A leucine on the helical surface of a Bacteroidota four helix bundle protein sits where two loops of a nanobody meet, with alanines, a lysine and glutamates nearby. Every structure and binding outcome here is a model's prediction; nothing has been measured in an assay.

The target: MHNFRQLQIWKEGMAIAKATYLLINILPSKEKFGLISQISRCAVSVPSNVAEGSSRSSNKEFGHFLSIALGSLFELETQLLLSADLGFLTSEHIESLLTEIIQLQKKISTFKKTLI

The starting nanobody: QVQLQESGGGLVQAGGSLRLSCAASGHTSSIEGVGWFRQAPGKEREFVGAILLRFGVASYADSVKDRFTISRDNAKNTVYLEMNNLKPEDTAVYYCAAATEITVGLANEGLYDYWGQGTQVTVSS

Modelled complex:
């Protein structure tokens, strides 16, 4: 797989990253080096690891990078929920984005199984 | 093909509130984002705010931050602009616009494929 831009999991990872970058503007500026930094790093990590994994010659290595991308999606989910628990975001701010994050977790898990 | 129709404009006193609606029809499943723009007489059209429909995430121009809120009703294919604490400087024709791609830089008018006809908002002192 040499054209990672055609992968649905990469396209959805990019879409989630863009939406996440807009969302973090709601967070208080005191979180610039806290939750803002952590959330943005996780969001970027998702499509980045999909792309890097696709450059590898073996399905085992590709699956490893997809596991890293999947882990980043779990971290992102956690950090958005934590932001809501701390009162920085409302349920309405995050519920649709969380739904898309969870769907991508499932899509990546399913895609990994095809690599065996 | 998408058609957009704004409504809810009118005359309001300074400090008051208005809610604008942007109703979409046609191939609405292709819409990924809706932006609000405004144009005062003799000025260039300026960005007000935008929402990514799938994610429910909104972004705003600094001049309206904390006073304006964008929301959506997916069942009605409608986006709302709630404008609070209105000032005479908010007087303009307000346009909604639809983009078919998720992109960065939602303030860029060139990203929007479809435009409404506009609704007048007038804020008196």
């Amino acid at each position: 797989m040499h054209n990672f831009r055609q992968l649905q999991i990469w396209k959805e990872g990019m879409a989630i990253a863009k939406a996440t970058y807009l969302l973090i503007n709601i967070l208080p500026s005191k979180e610039k080096f806290g939750l803002i930094s952590q959330i943005s790093r996780c969001a970027v990590s998702v499509p980045s690891n999909v792309a890097e994994g696709s450059s590898r010659s073996s399905n085992k290595e590709f699956g490893h990078f997809l596991s890293i991308a999947l882990g980043s999606l779990f971290e992102l989910e956690t950090q958005l929920l934590l932001s809501a628990d701390l009162g920085f975001l409302t349920s309405e701010h995050i519920e649709s984005l969380l739904t898309e994050i969870i769907q991508l977790q499932k899509k990546i898990s399913t895609f990994k199984k095809t690599l065996i | 093909q998408v058609q957009l129709q704004e409504s809810g404009g009118g005359l309001v006193q300074a400090g008051g509130s208005l809610r604008l609606s942007c109703a979409a029809s046609g191939h609405t499943s292709s819409i990924e984002g809706v932006g609000w723009f405004r144009q005062a007489p003799g000025k260039e059209r300026e960005f007000v705010g935008a929402i990514l429909l799938r994610f429910g995430v909104a972004s705003y121009a600094d001049s309206v931050k904390d006073r304006f809120t964008i929301s959506r009703d997916n069942a009605k294919n409608t986006v709302y602009l709630e404008m609070n604490n209105l000032k005479p400087e908010d007087t303009a024709v307000y346009y909604c616009a639809a983009a078919t791609e998720i992109t960065v830089g939602l303030a860029n008018e060139g990203l929007y494929d479809y435009w409404g006809q506009g609704t007048q908002v007038t804020v008196s002192s």

Numbering runs sequentially along each chain, without an antibody scheme. That leucine is the target's L22, initially touched by the binder's L52 and V57 in CDR2 and L106 in CDR3. At the site's edge, the binder's framework residue R72 hydrogen bonds to the target's S96.

What does L52V+R54L do in the first trial? In CDR2, L52 rests against the target's A19 and L22, while R54 forms a salt bridge with its E12 and touches E100.

Result: Predicted affinity falls sharply, and the model cannot place the binder reliably. Leucine cannot pair with glutamate and valine has less reach, so either replacement could be responsible.

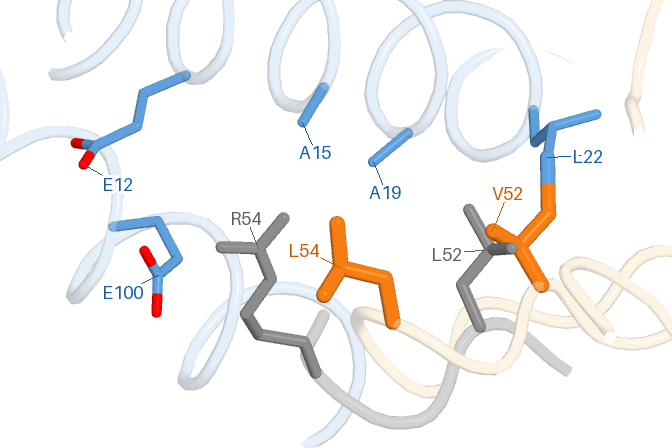
L52V+R54L near the target's E12, A19, L22 and E100, with old side chains gray, new ones orange and target residues blue. Dashes in these pictures mark polar contacts in a single prediction; the text goes by what most predictions agree on, which may be fewer bonds.

How does V104T+L111K compare with the start? In CDR3, V104 leans on the target's K18, and L111 makes no lasting contact.

Result: Predicted binding is stronger, and this becomes the best design so far. T104 touches both K18 and L22, while K111 stays clear. Threonine resembles valine but carries a hydroxyl, which may suit a partly exposed spot, though either replacement could supply the gain.

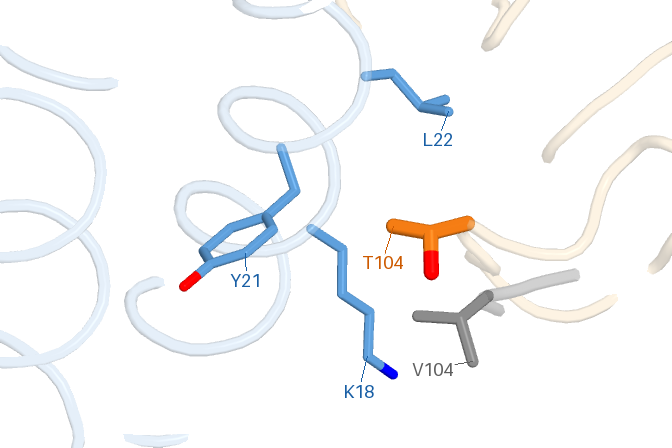
V104T beside the target's K18, Y21 and L22.

What follows from R54S+F55S? R54 now pairs with the target's E12 and E100, and its CDR2 neighbor F55 lies against A15, I16, A19, L97 and E100.

Result: The predicted effect is strongly negative, with no dependable docking. Serines offer neither a positive charge nor a broad nonpolar surface, which probably costs both kinds of interaction.

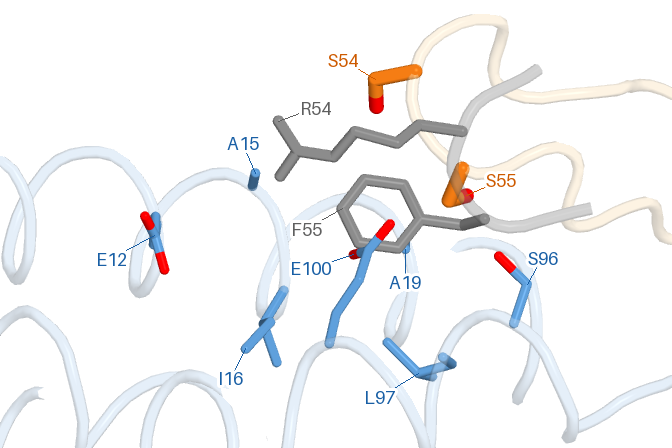
R54S+F55S among the target's E12, A15, I16, A19, L97 and E100.

How will T100L+I102V fare in CDR3? The binder's T100 has no steady contact; I102 touches the target's A15 and K18, and hydrogen bonds to K18 through its backbone.

Result: The variant underperforms badly in silico, and its placement is uncertain. The contacts do not explain so large a loss.

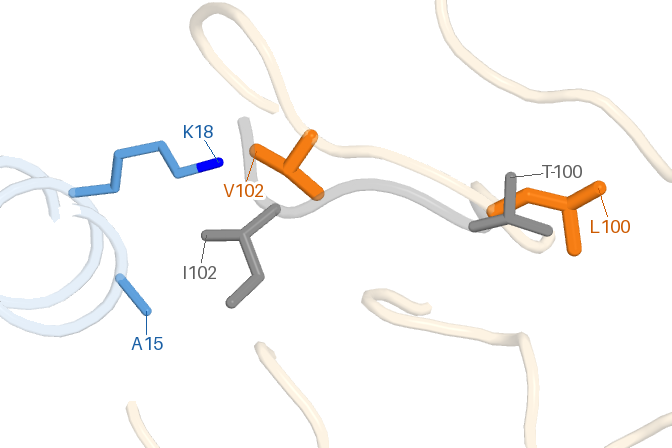
T100L+I102V with the target's A15 and K18.

What about R54W+V57L? R54 bridges the target's E12 and E100, and V57 sits against its L22 and L23.

Result: Predicted binding is much weaker, and no trustworthy complex emerges. Tryptophan cannot form salt bridges, and the longer leucine may crowd its neighbors.

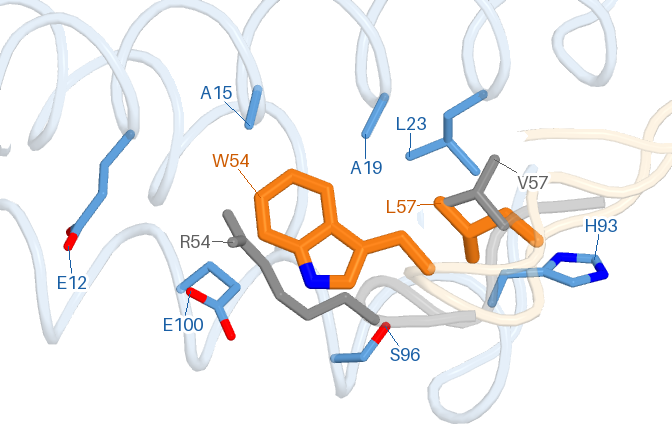
R54W+V57L near the target's E12, L23 and E100.

Where does L52F+R54M lead? L52 covers the target's A19 and L22, while R54 engages its glutamates.

Result: Predicted affinity drops steeply, leaving the binding mode unresolved. Methionine is long and flexible like arginine but neutral. Lost charge is common to all the R54 variants, making it a likely cause, although the bulk of F52 could also matter.

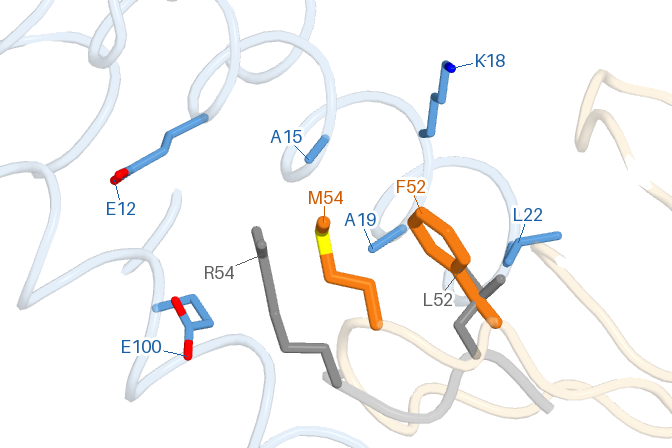
L52F+R54M by the target's E12, A19, L22 and E100.

What happens with A58T+T100L? Neither the binder's A58, in CDR2, nor its T100, in CDR3, consistently touches the target.

Result: The pair outperforms the best design so far in silico and is carried forward. Neither new side chain makes a steady contact, so any benefit is presumably indirect, perhaps through loop shape. T100L, part of an earlier loss, is evidently acceptable in this combination.

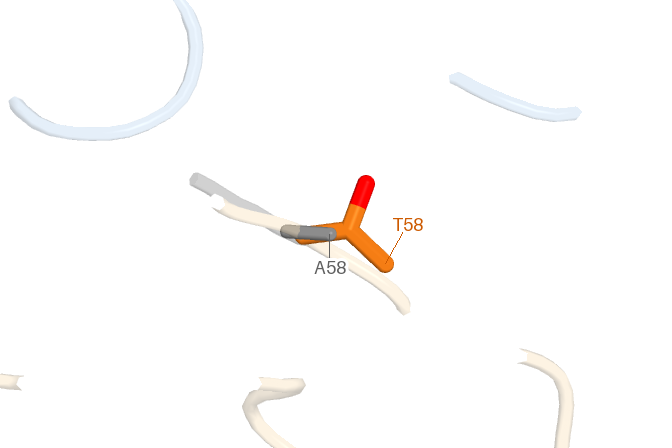
A58T, with no target residue close enough to draw.

Which way does G56R+L106F move the prediction? G56 in CDR2 grazes the target's S96, and L106 rests on its L22.

Result: Predicted binding is weaker. R56 presses against S96 and F106 still meets L22, but the binder's R72 loses its hydrogen bond to S96. The new arginine may displace that interaction.

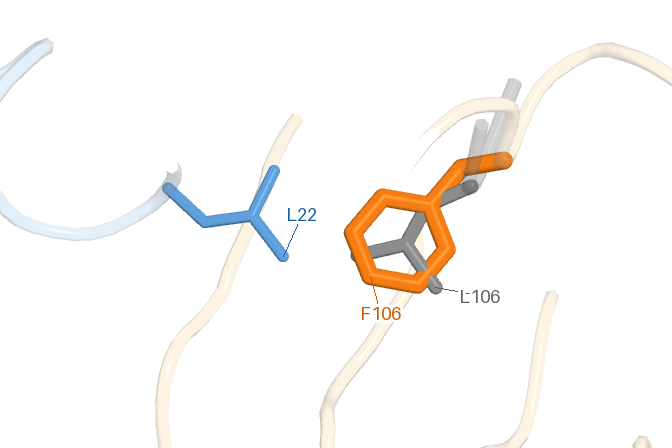
L106F against the target's L22.

And G56N+L106S, at the same positions? Again, G56 only brushes the target's S96, while L106 contacts L22.

Result: Predicted affinity falls a long way. N56 skims the target's E92 and S96, S106 loses hold of L22, and the R72 hydrogen bond disappears again. Glycine may leave room for that bond, and serine is probably too small and polar to cover L22.

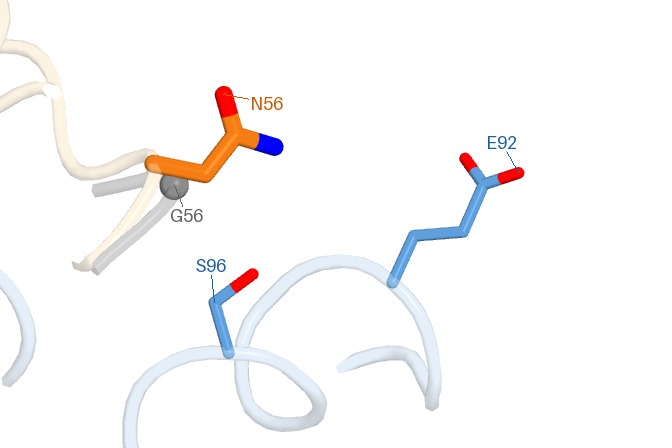
G56N near the target's E92 and S96.

What comes of T104L+L106F? Both old residues touch the target's L22, and T104 also meets K18.

Result: The predicted effect is negative. L104 keeps those contacts and adds the target's Y21, while F106 stays on L22. More contact need not mean a better fit: the larger side chains may compete for space.

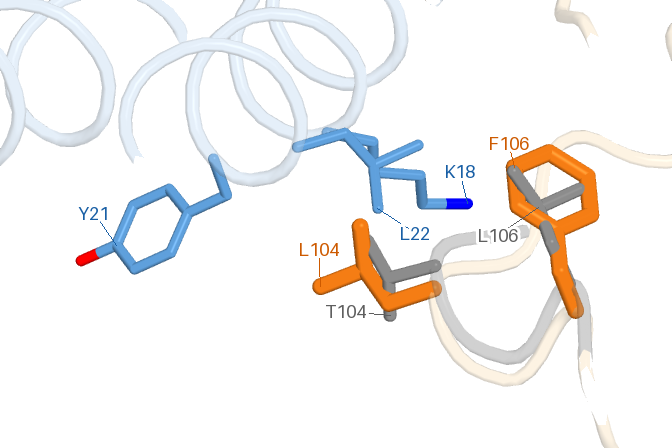
T104L+L106F beside the target's K18, Y21 and L22.

How does the interface respond to F55P+L106N? F55 spans the target's A15, I16, A19, L97 and E100, now with a backbone-to-backbone hydrogen bond to L97; L106 touches L22.

Result: Predicted binding weakens greatly, with no reliable placement. Proline removes the aromatic ring and constrains the backbone, while polar asparagine is probably a poor partner for L22.

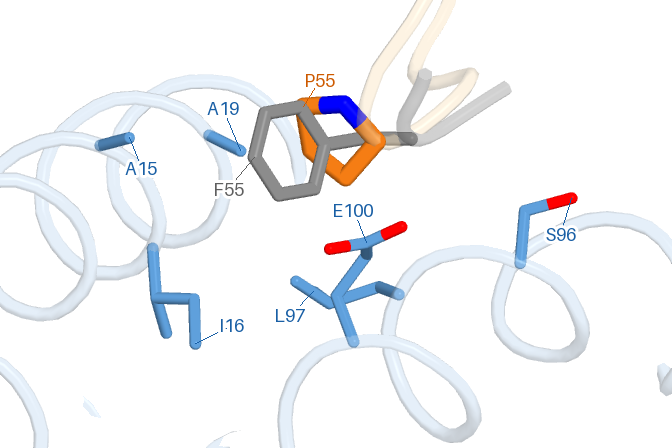
F55P laid onto the earlier design's pose, near the target's A15, I16, A19 and L97.

What would F55R+L106P do? F55 occupies the patch around the target's I16 and L97, and L106 lies against L22.

Result: This variant underperforms by a wide margin in silico, and the docking is doubtful. Despite the target's nearby E100, arginine would put charge on a largely nonpolar surface, and proline may distort CDR3.

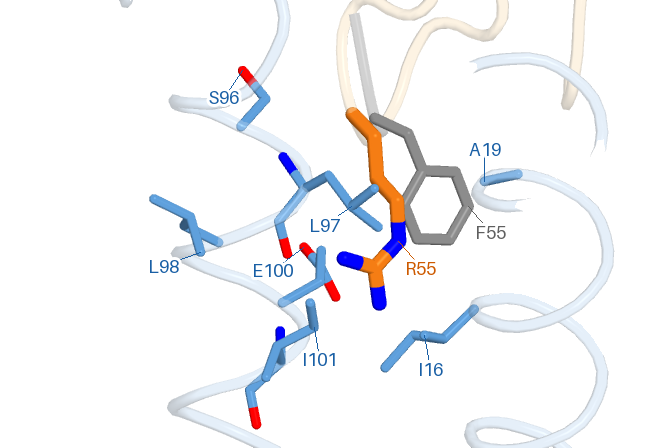
F55R laid onto the earlier design's pose, near the target's I16, L97 and E100.

What is the effect of I102V+G105E? I102 still touches the target's A15 and K18, though now without the backbone hydrogen bond; G105, also in CDR3, has no stable contact.

Result: Predicted affinity rises, giving a new best design so far. V102 keeps both contacts and regains the backbone bond to K18, while E105 makes no steady contact. The loop may sit better, but neither replacement earns sole credit. I102V previously accompanied a large loss, so its surroundings seem to matter.

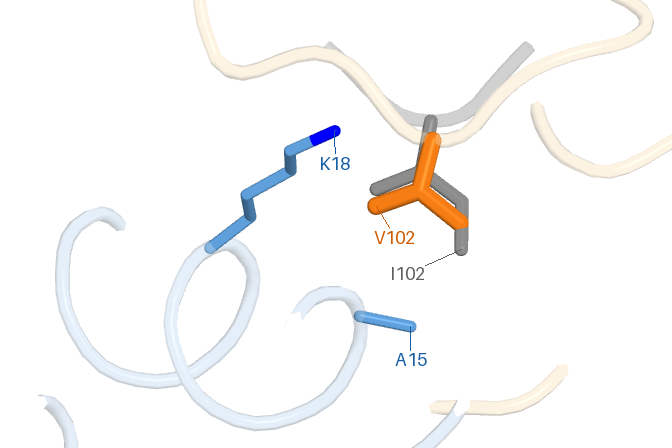
I102V beside the target's A15 and K18.

How does T104V+L106V compare? T104 meets the target's K18 and L22, and L106 shares L22.

Result: Predicted binding is essentially unchanged, and the pair is not kept. V104 touches only K18, V106 retains L22, and the binder's S59 now reaches L22 too, perhaps compensating.

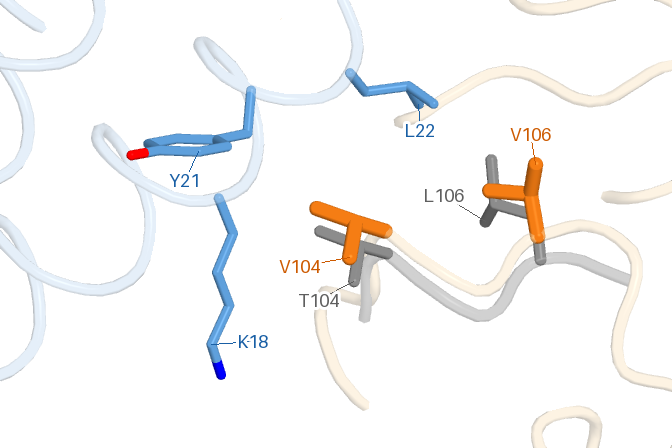
T104V+L106V with the target's K18, Y21 and L22.

What does the model make of L52F+F55Y? L52 contacts the target's A19 and L22, and F55 shares A19 while extending to I16 and L97.

Result: The predicted effect is heavily negative, with no convincing complex. Both replacements add bulk around A19, and tyrosine's hydroxyl may lack a partner there.

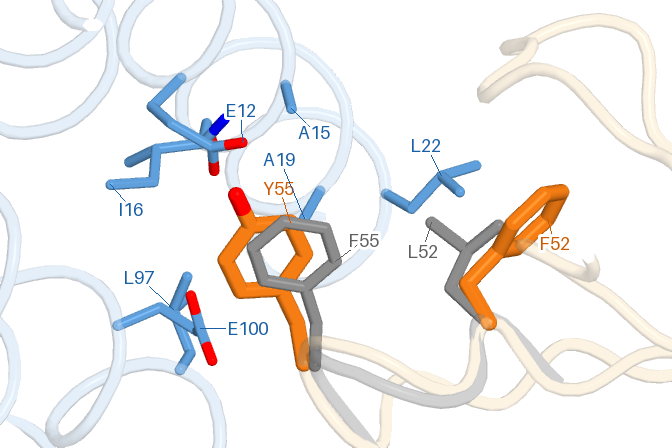
L52F+F55Y laid onto the earlier design's pose, around the target's I16, A19, L22 and L97.

Where does F55L+T104V land? F55 covers the target's surface from A15 across to L97, and T104 touches K18 and L22.

Result: Predicted affinity falls drastically, and the binder's position becomes uncertain. T104V was tolerated alongside L106V, so suspicion rests on F55L. Leucine is nonpolar but probably cannot fill the space as the flat ring does.

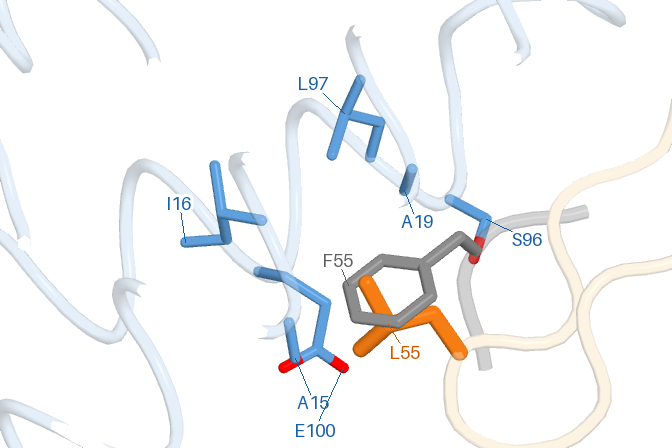
F55L among the target's A15, I16, A19, L97 and E100.

What does F55H+T104W bring? F55 sits against the target's I16, A19 and L97, and T104 against K18 and L22.

Result: Predicted binding is far weaker, without a credible docked structure. Histidine's ring is smaller and more polar than phenylalanine's, and tryptophan may overcrowd position 104.

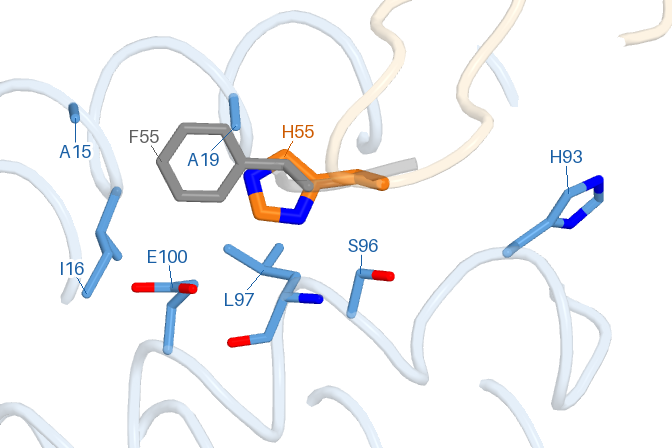
F55H near the target's A15, I16, A19, L97 and E100.

The best design overall combines V104T+L111K, A58T+T100L and I102V+G105E. It far outperforms the start in silico, and its interface is predicted with confidence.

Its sequence: QVQLQESGGGLVQAGGSLRLSCAASGHTSSIEGVGWFRQAPGKEREFVGAILLRFGVTSYADSVKDRFTISRDNAKNTVYLEMNNLKPEDTAVYYCAAALEVTTELANEGKYDYWGQGTQVTVSS

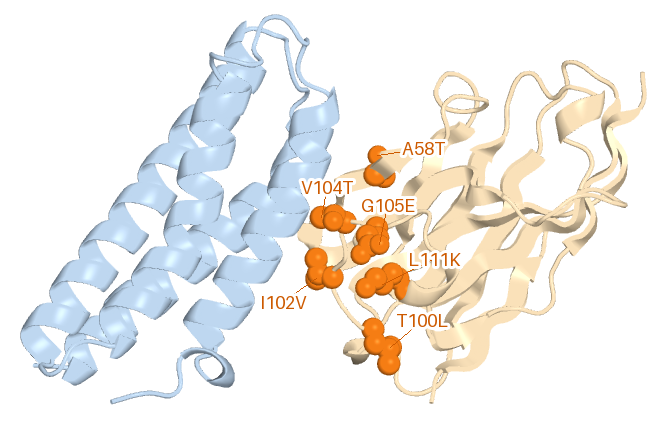
The final complex, with the target pale blue, the binder pale orange and side chains that differ from the start as orange spheres.

What, then, does this target want? The predictions favor phenylalanine at binder position 55, on the patch formed by the target's A15, I16, A19 and L97, and arginine at 54, between its E12 and E100. Every trial replacing either fares far worse in the model, although each also changes a second residue.

Around the target's L22, the predictions favor moderate aliphatic side chains: the binder's L52, V57 and leucine or valine at 106. Beside the target's K18, they favor compact, branched residues, with valine at 102 and threonine or valine at 104. Glycine at 56 appears to preserve the binder's R72 hydrogen bond to the target's S96. The choices to avoid, as modelled, are a neutral residue at 54, departures from phenylalanine at 55, aromatic bulk at 52, 104 or 106, and polar residues or proline at 106.